Scientist: The target is the Co-chaperone DjlA N-terminal domain-containing protein from Cytophaga: MLTLFATKKTQTHKSHIMNLVQLAKADGKISKSESGLLIKIGERNGVSAEEVFEMVDASDDFFYKKPETDEQRFDQLYDLVEMMRIDGEVSPKEVAYTIGIAEKMGIRKAVAWILIQSIVEGQSLGKSRKALKHKAAEYLFI

The starting design is a 65-residue minibinder: MTYKEGGKELKRMYEEVKNDPKLLKEFEKFGDKFADYVEKNPDKNDEYQKEVKKRFDEIIKKIKQ

This is the structural model for those sequences.
Amino acid sequence: MLTLFATKKTQTHKSHIMNLVQLAKADGKISKSESGLLIKIGERNGVSAEEVFEMVDASDDFFYKKPETDEQRFDQLYDLVEMMRIDGEVSPKEVAYTIGIAEKMGIRKAVAWILIQSIVEGQSLGKSRKALKHKAAEYLFI
Amino acid sequence: MTYKEGGKELKRMYEEVKNDPKLLKEFEKFGDKFADYVEKNPDKNDEYQKEVKKRFDEIIKKIKQ
């Protein structure tokens, strides 16, 4: 409940981290690799490692705050794809969960499928987040 | 179906129609239904994908006439 008085920006960042935590839990225990990625993403978004650990242990609902811009939507989806892929295998459950999150963020389902494919392909080819974000603008405005 | 197969087909369709607003609108209607079906019917993906592609190609051909 401490986040009730948090700013919109802080709630959006924590909402993103919670989505990542829930995705990492989708197949059971959170691995060491997943924990490390969660902390790295948390730091980039102003969420301390302590807060990330508390979210991993939490089972309660929190107030969800969706991203407000297409740039934020892409960055959040990119992180979700990175989490899905960290252990090398991608489960259908993780894909379905990620599509559901994308819809909550305001991305049409078909667009989310296109973006996930584009991010996976781009990461495999060594392309940067910036390059993929620039290219993704074609899809987010349809 | 895997995200790779569904995403590839949707991306291909988008690239064919992205510069035509009327066709893009049809893609929007079609793409969401395609994605939803694939999620709910993983064991029938190849058959459904073929049928849905056929329907999409028919729509595109009709509009381009």
């Amino acid at each position: 409940m401490l986040t009730l008085f948090a700013t919109k920006k802080t709630q959006t960042h924590k909402s993103h981290i919670m989505n990542l935590v829930q995705l990492a839990k989708a197949d059971g225990k959170i691995s060491k690799s997943e924990s490390g990625l969660l902390i790295k993403i948390g730091e980039r978004n102003g969420v301390s490692a302590e807060e990330v650990f508390e979210m991993v242990d939490a089972s309660d609902d929190f107030f969800y705050k969706k991203p407000e811009t297409d740039e934020q939507r892409f960055d959040q989806l990119y992180d979700l794809v990175e989490m899905m892929r960290i252990d090398g295998e991608v489960s259908p459950k993780e894909v379905a969960y990620t599509i559901g999150i994308a819809e909550k963020m305001g991305i049409r389902k078909a667009v989310a499928w296109i973006l996930i494919q584009s991010i996976v392909e781009g990461q495999s080819l060594g392309k940067s987040r910036k390059a993929l974000k620039h290219k993704a603008a074609e899809y987010l405005f349809i | 179906m895997t995200y790779k197969e569904g995403g590839k087909e949707l991306k291909r369709m988008y690239e064919e129609v992205k510069n035509d607003p009327k066709l893009l609108k049809e893609f929007e209607k079609f793409g969401d239904k395609f994605a939803d079906y694939v999620e709910k019917n993983p064991d029938k993906n190849d058959e459904y994908q073929k049928e849905v592609k056929k329907r999409f190609d028919e729509i595109i051909k009709k509009i381009k006439q």

How does it sit on the target?

Colleague: It has no reliably predicted placement. Every structure and binding outcome here is computed, not measured. The best design so far is the incumbent, and any residue we mention above position 65 belongs to the target.

Scientist: The first step is Y14H, in helix 1, where the tyrosine has no dependable contacts. How does it look for binding?

Colleague: Poor; predicted binding deteriorates. The binder still has no clear placement, so contacts cannot explain why.

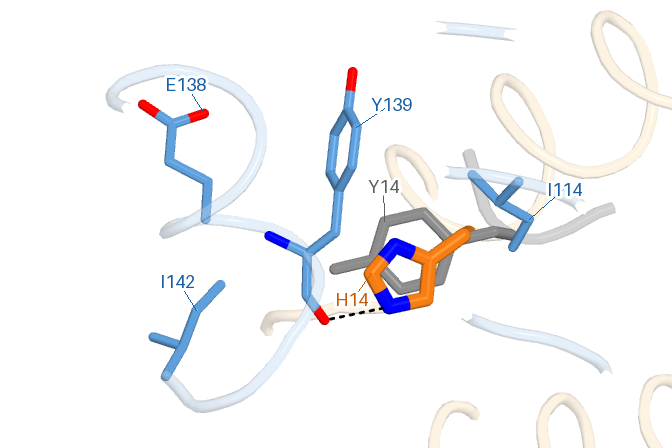
Y14H near target I114, E138, Y139 and I142, with the old side chain gray, the new one orange and target residues blue. In every panel, a dashed line is a polar contact in that particular model; a bond that most other predictions lack is treated as absent in the text.

Scientist: E28M+K29Y+E39F replaces three charged residues in helix 2, none with established contacts. Is the variant predicted to bind more tightly?

Colleague: Yes, far more tightly, and it becomes the incumbent. F39 lies against V95, A96, I99 and W113, M28 meets R108 and I142, and Y29 grazes R108. Covering a hydrophobic patch with phenylalanine instead of glutamate plausibly helps, though this step cannot separate the three substitutions.

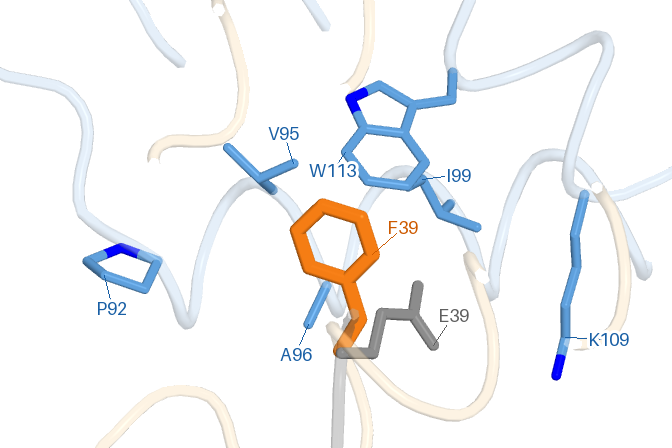
E39F with target P92, V95, A96, I99, K109 and W113.

Scientist: G6 in helix 1 only brushes W113. Is G6A predicted to bind more strongly?

Colleague: Yes, it appears stronger, and we keep it. A6 rests against W113 and M28 gains V111, although Y3 and D32 give up contacts. The methyl group may add packing while steadying the helix.

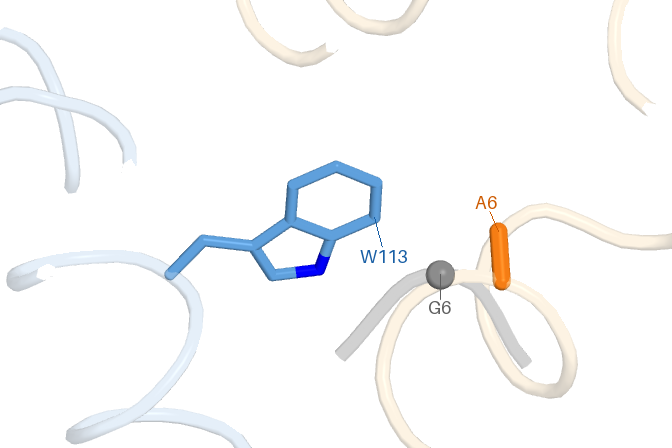
G6A with target W113.

Scientist: L10 touches W113 and I114, D36 forms a salt bridge with K109, and F39 covers its patch. I claim L10P+D36S+F39L and the incumbent bind about equally. True or false?

Colleague: False; predicted binding is far worse, and the placement becomes uncertain. Proline can disrupt helix 1, serine removes a charge, and leucine is smaller than phenylalanine. Any could contribute.

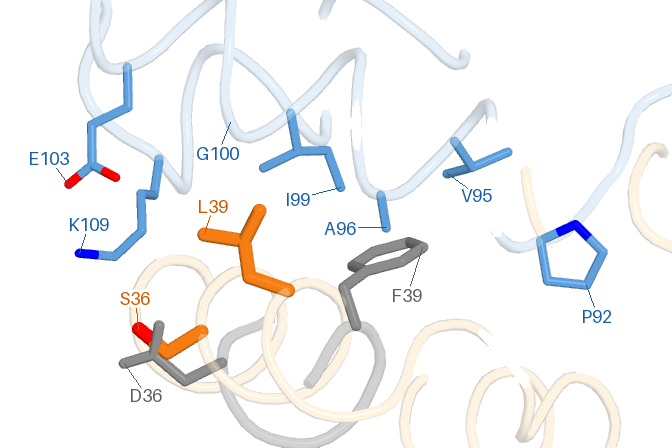
F39L and D36S with target V95, A96, I99, E103 and K109.

Scientist: A35 in helix 2 sits against K109 and W113. Is A35V an upgrade or a downgrade?

Colleague: A predicted upgrade, and the new incumbent. Valine keeps both partners and adds I99 and A110, probably filling space that alanine leaves empty. Helix 1 adjusts too: the backbones of G7 and K8 hydrogen-bond to Q117, L10 trades I114 for A110, and A6 eases off W113.

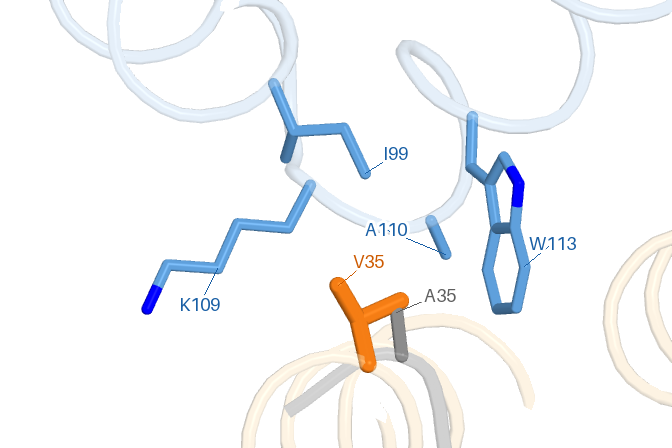
A35V with target I99, K109, A110 and W113.

Scientist: Besides G7's bond to Q117, K11 touches I114, hydrogen-bonds to S118 and pairs with E121, while G31 in helix 2 grazes A110. How does G7L+K11S+G31Y look?

Colleague: Very poor; predicted binding falls sharply, with no dependable docking. Bulky replacements for the glycines may hold the helices off the target, and serine lacks lysine's reach and charge. Their separate effects are unknown.

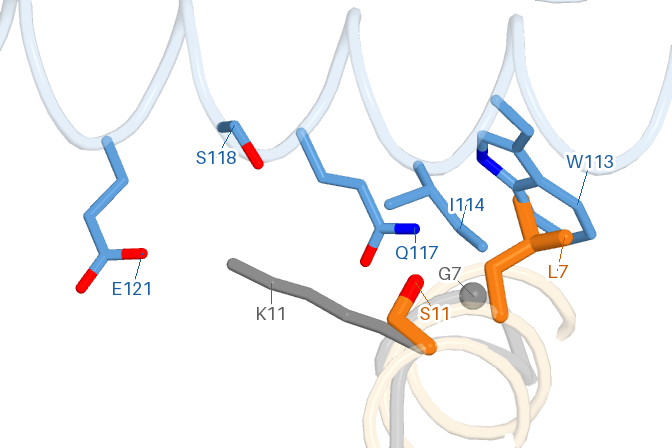
K11S and G7L, laid onto the earlier design's pose, with target W113, I114, Q117, S118 and E121.

Scientist: K18 in helix 1 makes no lasting contact with the target. Does K18V bind more tightly?

Colleague: No, predicted binding is essentially unchanged, so the incumbent stays. Valine just skims Y139 and I142. Y14 gains a hydrogen bond while K11 and E15 each lose one, suggesting an even trade at the interface's edge.

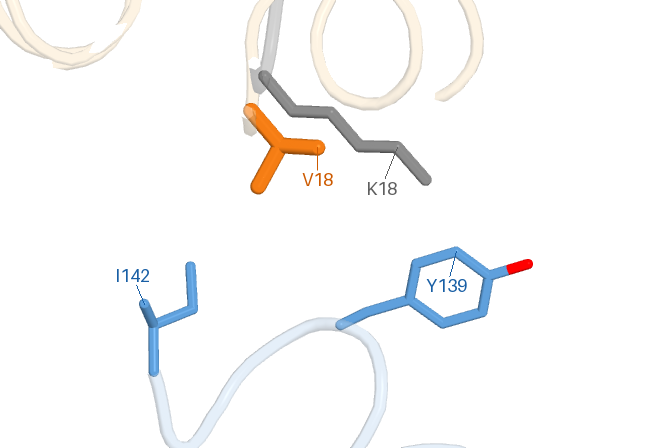
K18V with target Y139 and I142.

Scientist: L10 contacts A110 and W113. D32 in helix 2 has a salt bridge to R108 and a hydrogen bond to A110's backbone, and N45 in helix 3 touches P92. Is L10D+D32E+N45V predicted to bind more strongly?

Colleague: No, it appears much weaker, with no settled position. Aspartate at 10 would put a charge against nonpolar surface, but the other substitutions may hurt too.

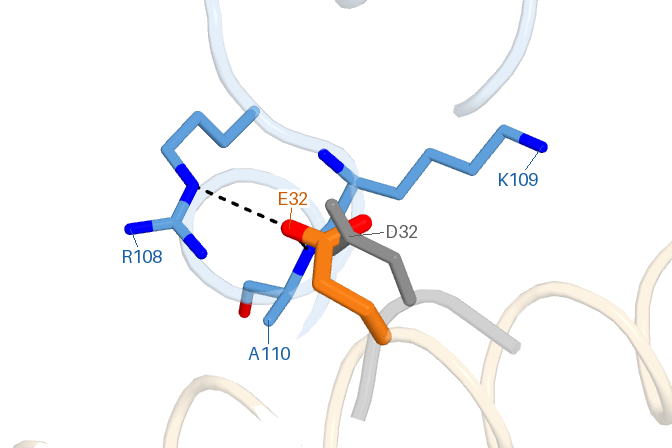
D32E with target R108, K109 and A110.

Scientist: Y3K+E15L+D32E pairs that glutamate with two helix 1 substitutions. Y3 touches P92 and hydrogen-bonds to V90's backbone, and E15 hydrogen-bonds to Y139. Is it true that this binds about as well as the incumbent?

Colleague: False; it is predicted to bind far worse. K3 retains only P92, and L15 hardly reaches Y139. E32 loses both of aspartate's links, lying against K109 and near the like-charged E103, and K11's salt bridge also goes. The extra carbon may misplace the carboxylate, though D32E never appears alone.

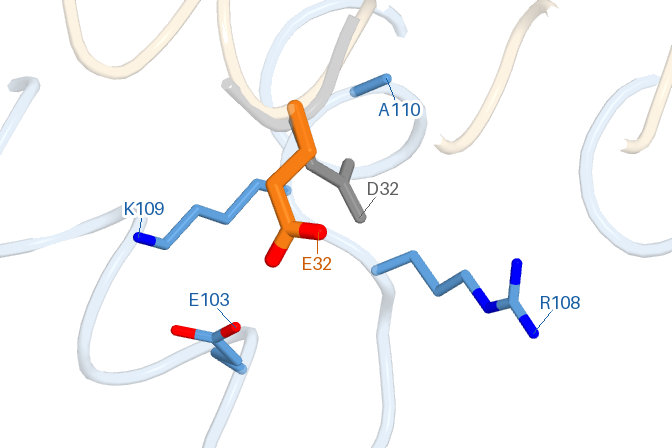
D32E with target E103, R108, K109 and A110.

Scientist: P42, in the loop after helix 2, rests on P92, K93 and A96. Is P42K an upgrade or a downgrade?

Colleague: Neither; the prediction is a sideways move, and proline stays. Lysine finds no steady partner, while K44 picks up P92 and L24 picks up I142. The proline's contacts seem dispensable.

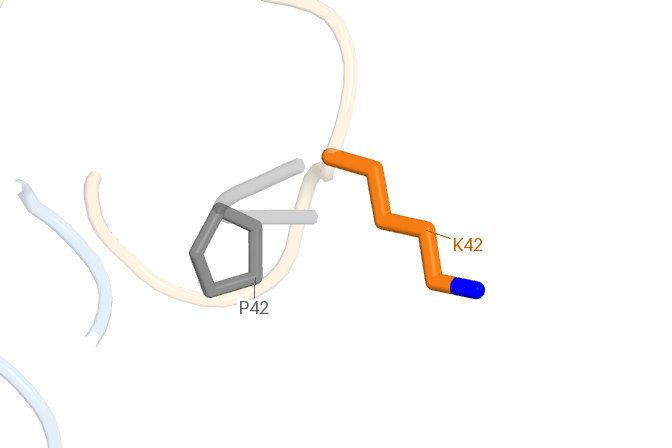
P42K, with the old binder laid onto the new pose and no target residue close enough to draw.

Scientist: F39 now spans P92, V95, A96, I99 and W113. How does restoring glutamate with F39E look?

Colleague: Very poor; predicted binding collapses, along with any clear placement. This isolates position 39 as important, probably because burying a carboxylate against that hydrophobic patch costs it water and offers no partner.

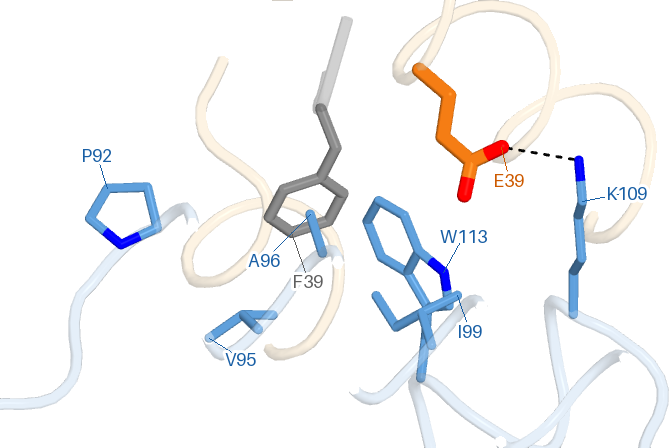
F39E with target P92, V95, A96, I99, K109 and W113.

Scientist: K4 in helix 1 grazes E89 and V90, and A6 grazes W113. M28 touches V111, with its backbone bonded to R108. Does K4E+A6G+M28L bind more tightly?

Colleague: No; predicted binding is weaker. E4 brushes Q117 and V120 instead, G6 still skims W113, and L28 lies against R108. Helix 1 loses its hydrogen bonds to Q117 and S118. The result fits the earlier preference for alanine at 6, without isolating it.

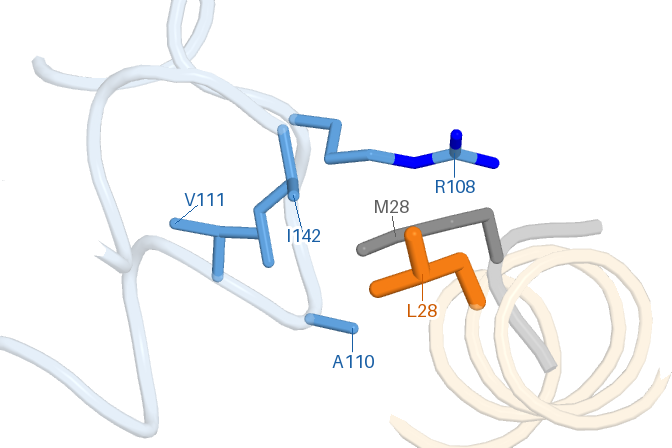
M28L with target R108, A110, V111 and I142.

Scientist: F27 in helix 2 leans on I114. Is F27L predicted to bind more strongly?

Colleague: No, it appears comparable, and we keep phenylalanine. Leucine makes no consistent target contact, but L10 moves onto I114. A smaller hydrophobic residue seems tolerable, perhaps because its neighbours compensate.

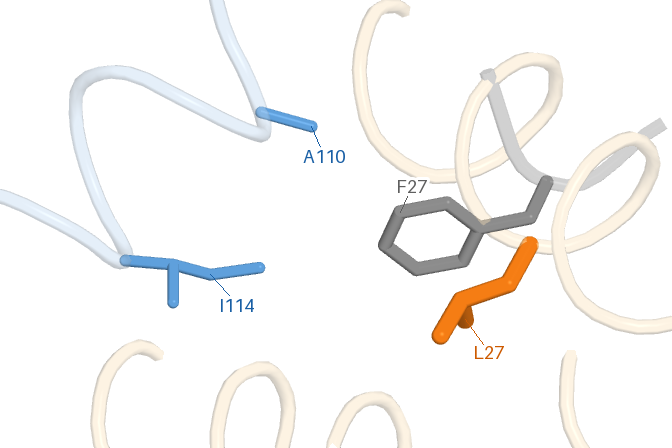
F27L with target A110 and I114.

Scientist: V38 in helix 2 sits against W113. Suppose I say V38M binds about as well as the incumbent. True or false?

Colleague: False; predicted binding is far worse. Methionine still touches W113, but G7 and K8 lose Q117, and Y3 and L10 shift their contacts. The longer side chain may unseat helix 1, though harmless substitutions can also cost those bonds, so the contacts don't fully explain the drop.

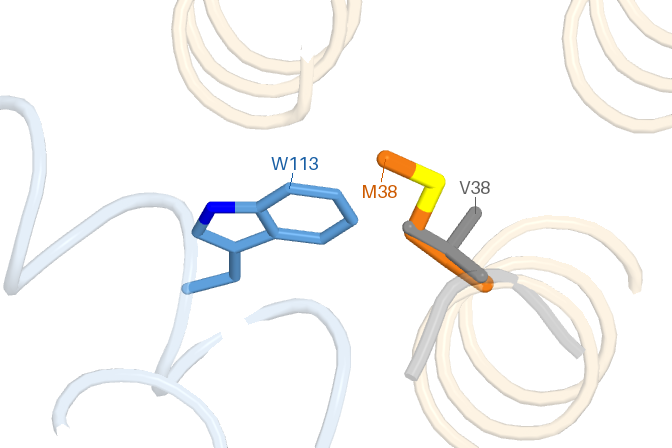
V38M with target W113.

Scientist: Y14 now lies on I114 and Y139. Is Y14L an upgrade or a downgrade?

Colleague: Neither, by prediction, so tyrosine stays. Leucine keeps both partners and adds I142. Y3 and A6 gain W113, while the Q117 bonds and the E121 salt bridge disappear. Hydrophobic bulk may be enough here, which would fit the more polar histidine faring worse in the starting design.

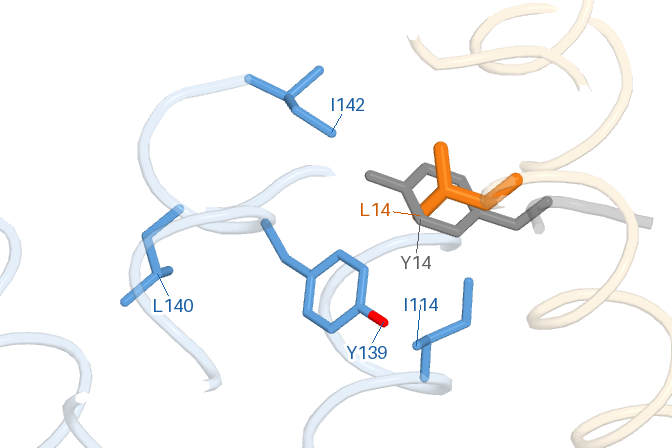
Y14L with target I114, Y139, L140 and I142.

Scientist: Back to Y3, with its P92 contact and its bond to V90. How does Y3R look?

Colleague: Unremarkable, with predicted binding unchanged, and we leave it aside. Arginine loses the bond but lies along P92 and W113, and P42 comes away from the target. Its long side chain may replace the ring's packing. Positive charge at 3 therefore seems unlikely to explain the Y3K+E15L+D32E result by itself.

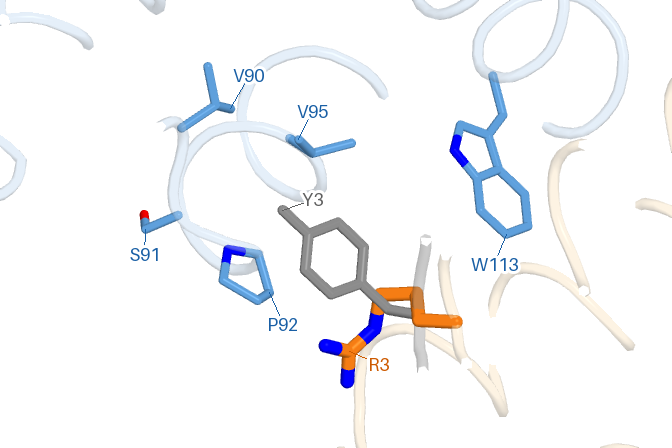
Y3R with target V90, S91, P92, V95 and W113.

Scientist: D32 holds R108 and the backbone of A110. Does D32Y bind more tightly?

Colleague: No; predicted binding is far weaker, and the docking is unresolved. Tyrosine cannot form the salt bridge and may be too bulky. Both D32E combinations also fare badly, consistent with a need for aspartate's short reach as well as its charge.

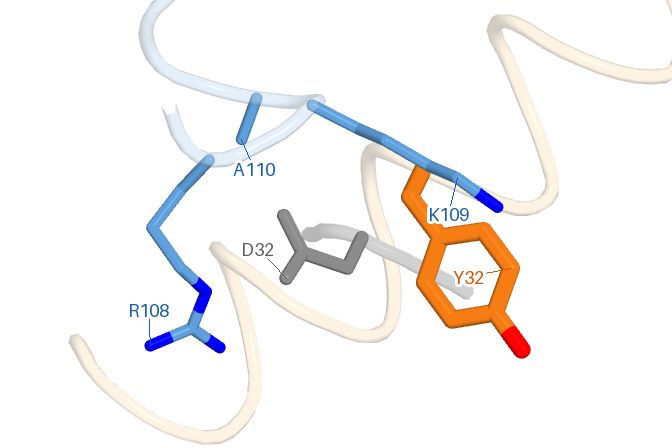
D32Y, laid onto the earlier design's pose, with target R108, K109 and A110.

Scientist: Take F27 again, against I114. Is F27R predicted to bind more strongly?

Colleague: No, it appears much weaker and finds no reliable position. Since leucine is tolerated, the likely problem is charge in a nonpolar spot, disturbing either the interface or the binder's own packing.

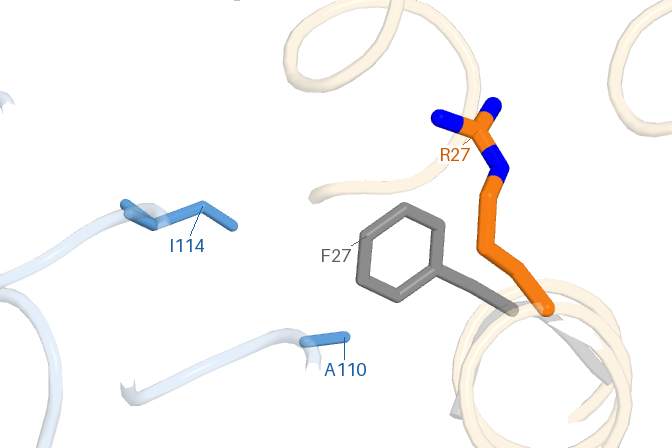
F27R, laid onto the earlier design's pose, with target A110 and I114.

Scientist: K4 only brushes E89 and V90. I claim K4R and the incumbent bind about equally. True or false?

Colleague: True, about equally in the prediction, so lysine stays. Arginine forms a salt bridge with E89 and a hydrogen bond to V90's backbone. Such links may add little at the rim, where water competes for them.

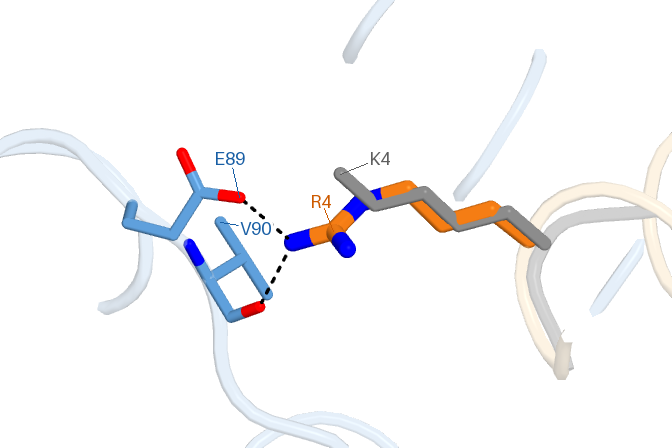
K4R with target E89 and V90.

Scientist: Which design is best overall?

Colleague: The one carrying G6A+E28M+K29Y+A35V+E39F: MTYKEAGKELKRMYEEVKNDPKLLKEFMYFGDKFVDYVFKNPDKNDEYQKEVKKRFDEIIKKIKQ

It is predicted to bind far better than the start, through a confidently modelled interface built mainly from helices 1 and 2.

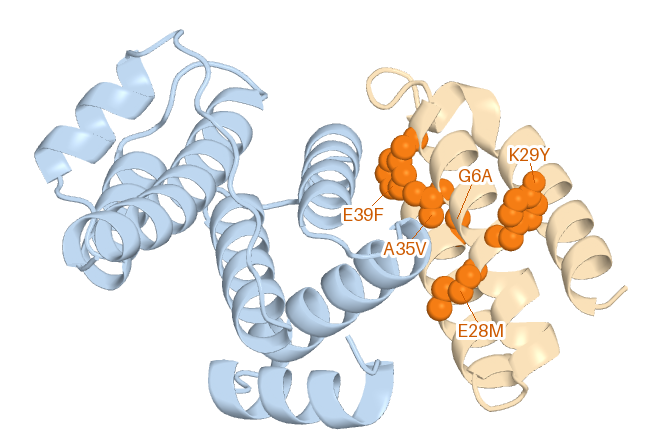
The final complex, with the target pale blue, the binder pale orange and side chains that differ from the start as orange spheres.

Scientist: What does this target want from a binder?

Colleague: The predictions favor hydrophobic cover for the surface around W113: phenylalanine at binder position 39, compact valines at 35 and 38, and alanine at 6. Beside the target's I114, binder positions 14 and 27 accept leucine as well as their aromatic residues. They also favor aspartate at 32, facing R108 and the backbone of A110.

The binder's L10 and M28 add packing, and its K11 and D36 pair with the target's E121 and K109, although these four are only tested in combinations. Binder positions 3, 4, 18 and 42 look more forgiving.

The predictions argue against glutamate at 39, arginine at 27, methionine at 38 and tyrosine at 32. Less certainly, they discourage proline or aspartate at 10, glutamate at 32, and bulky replacements for the glycines at 7 and 31.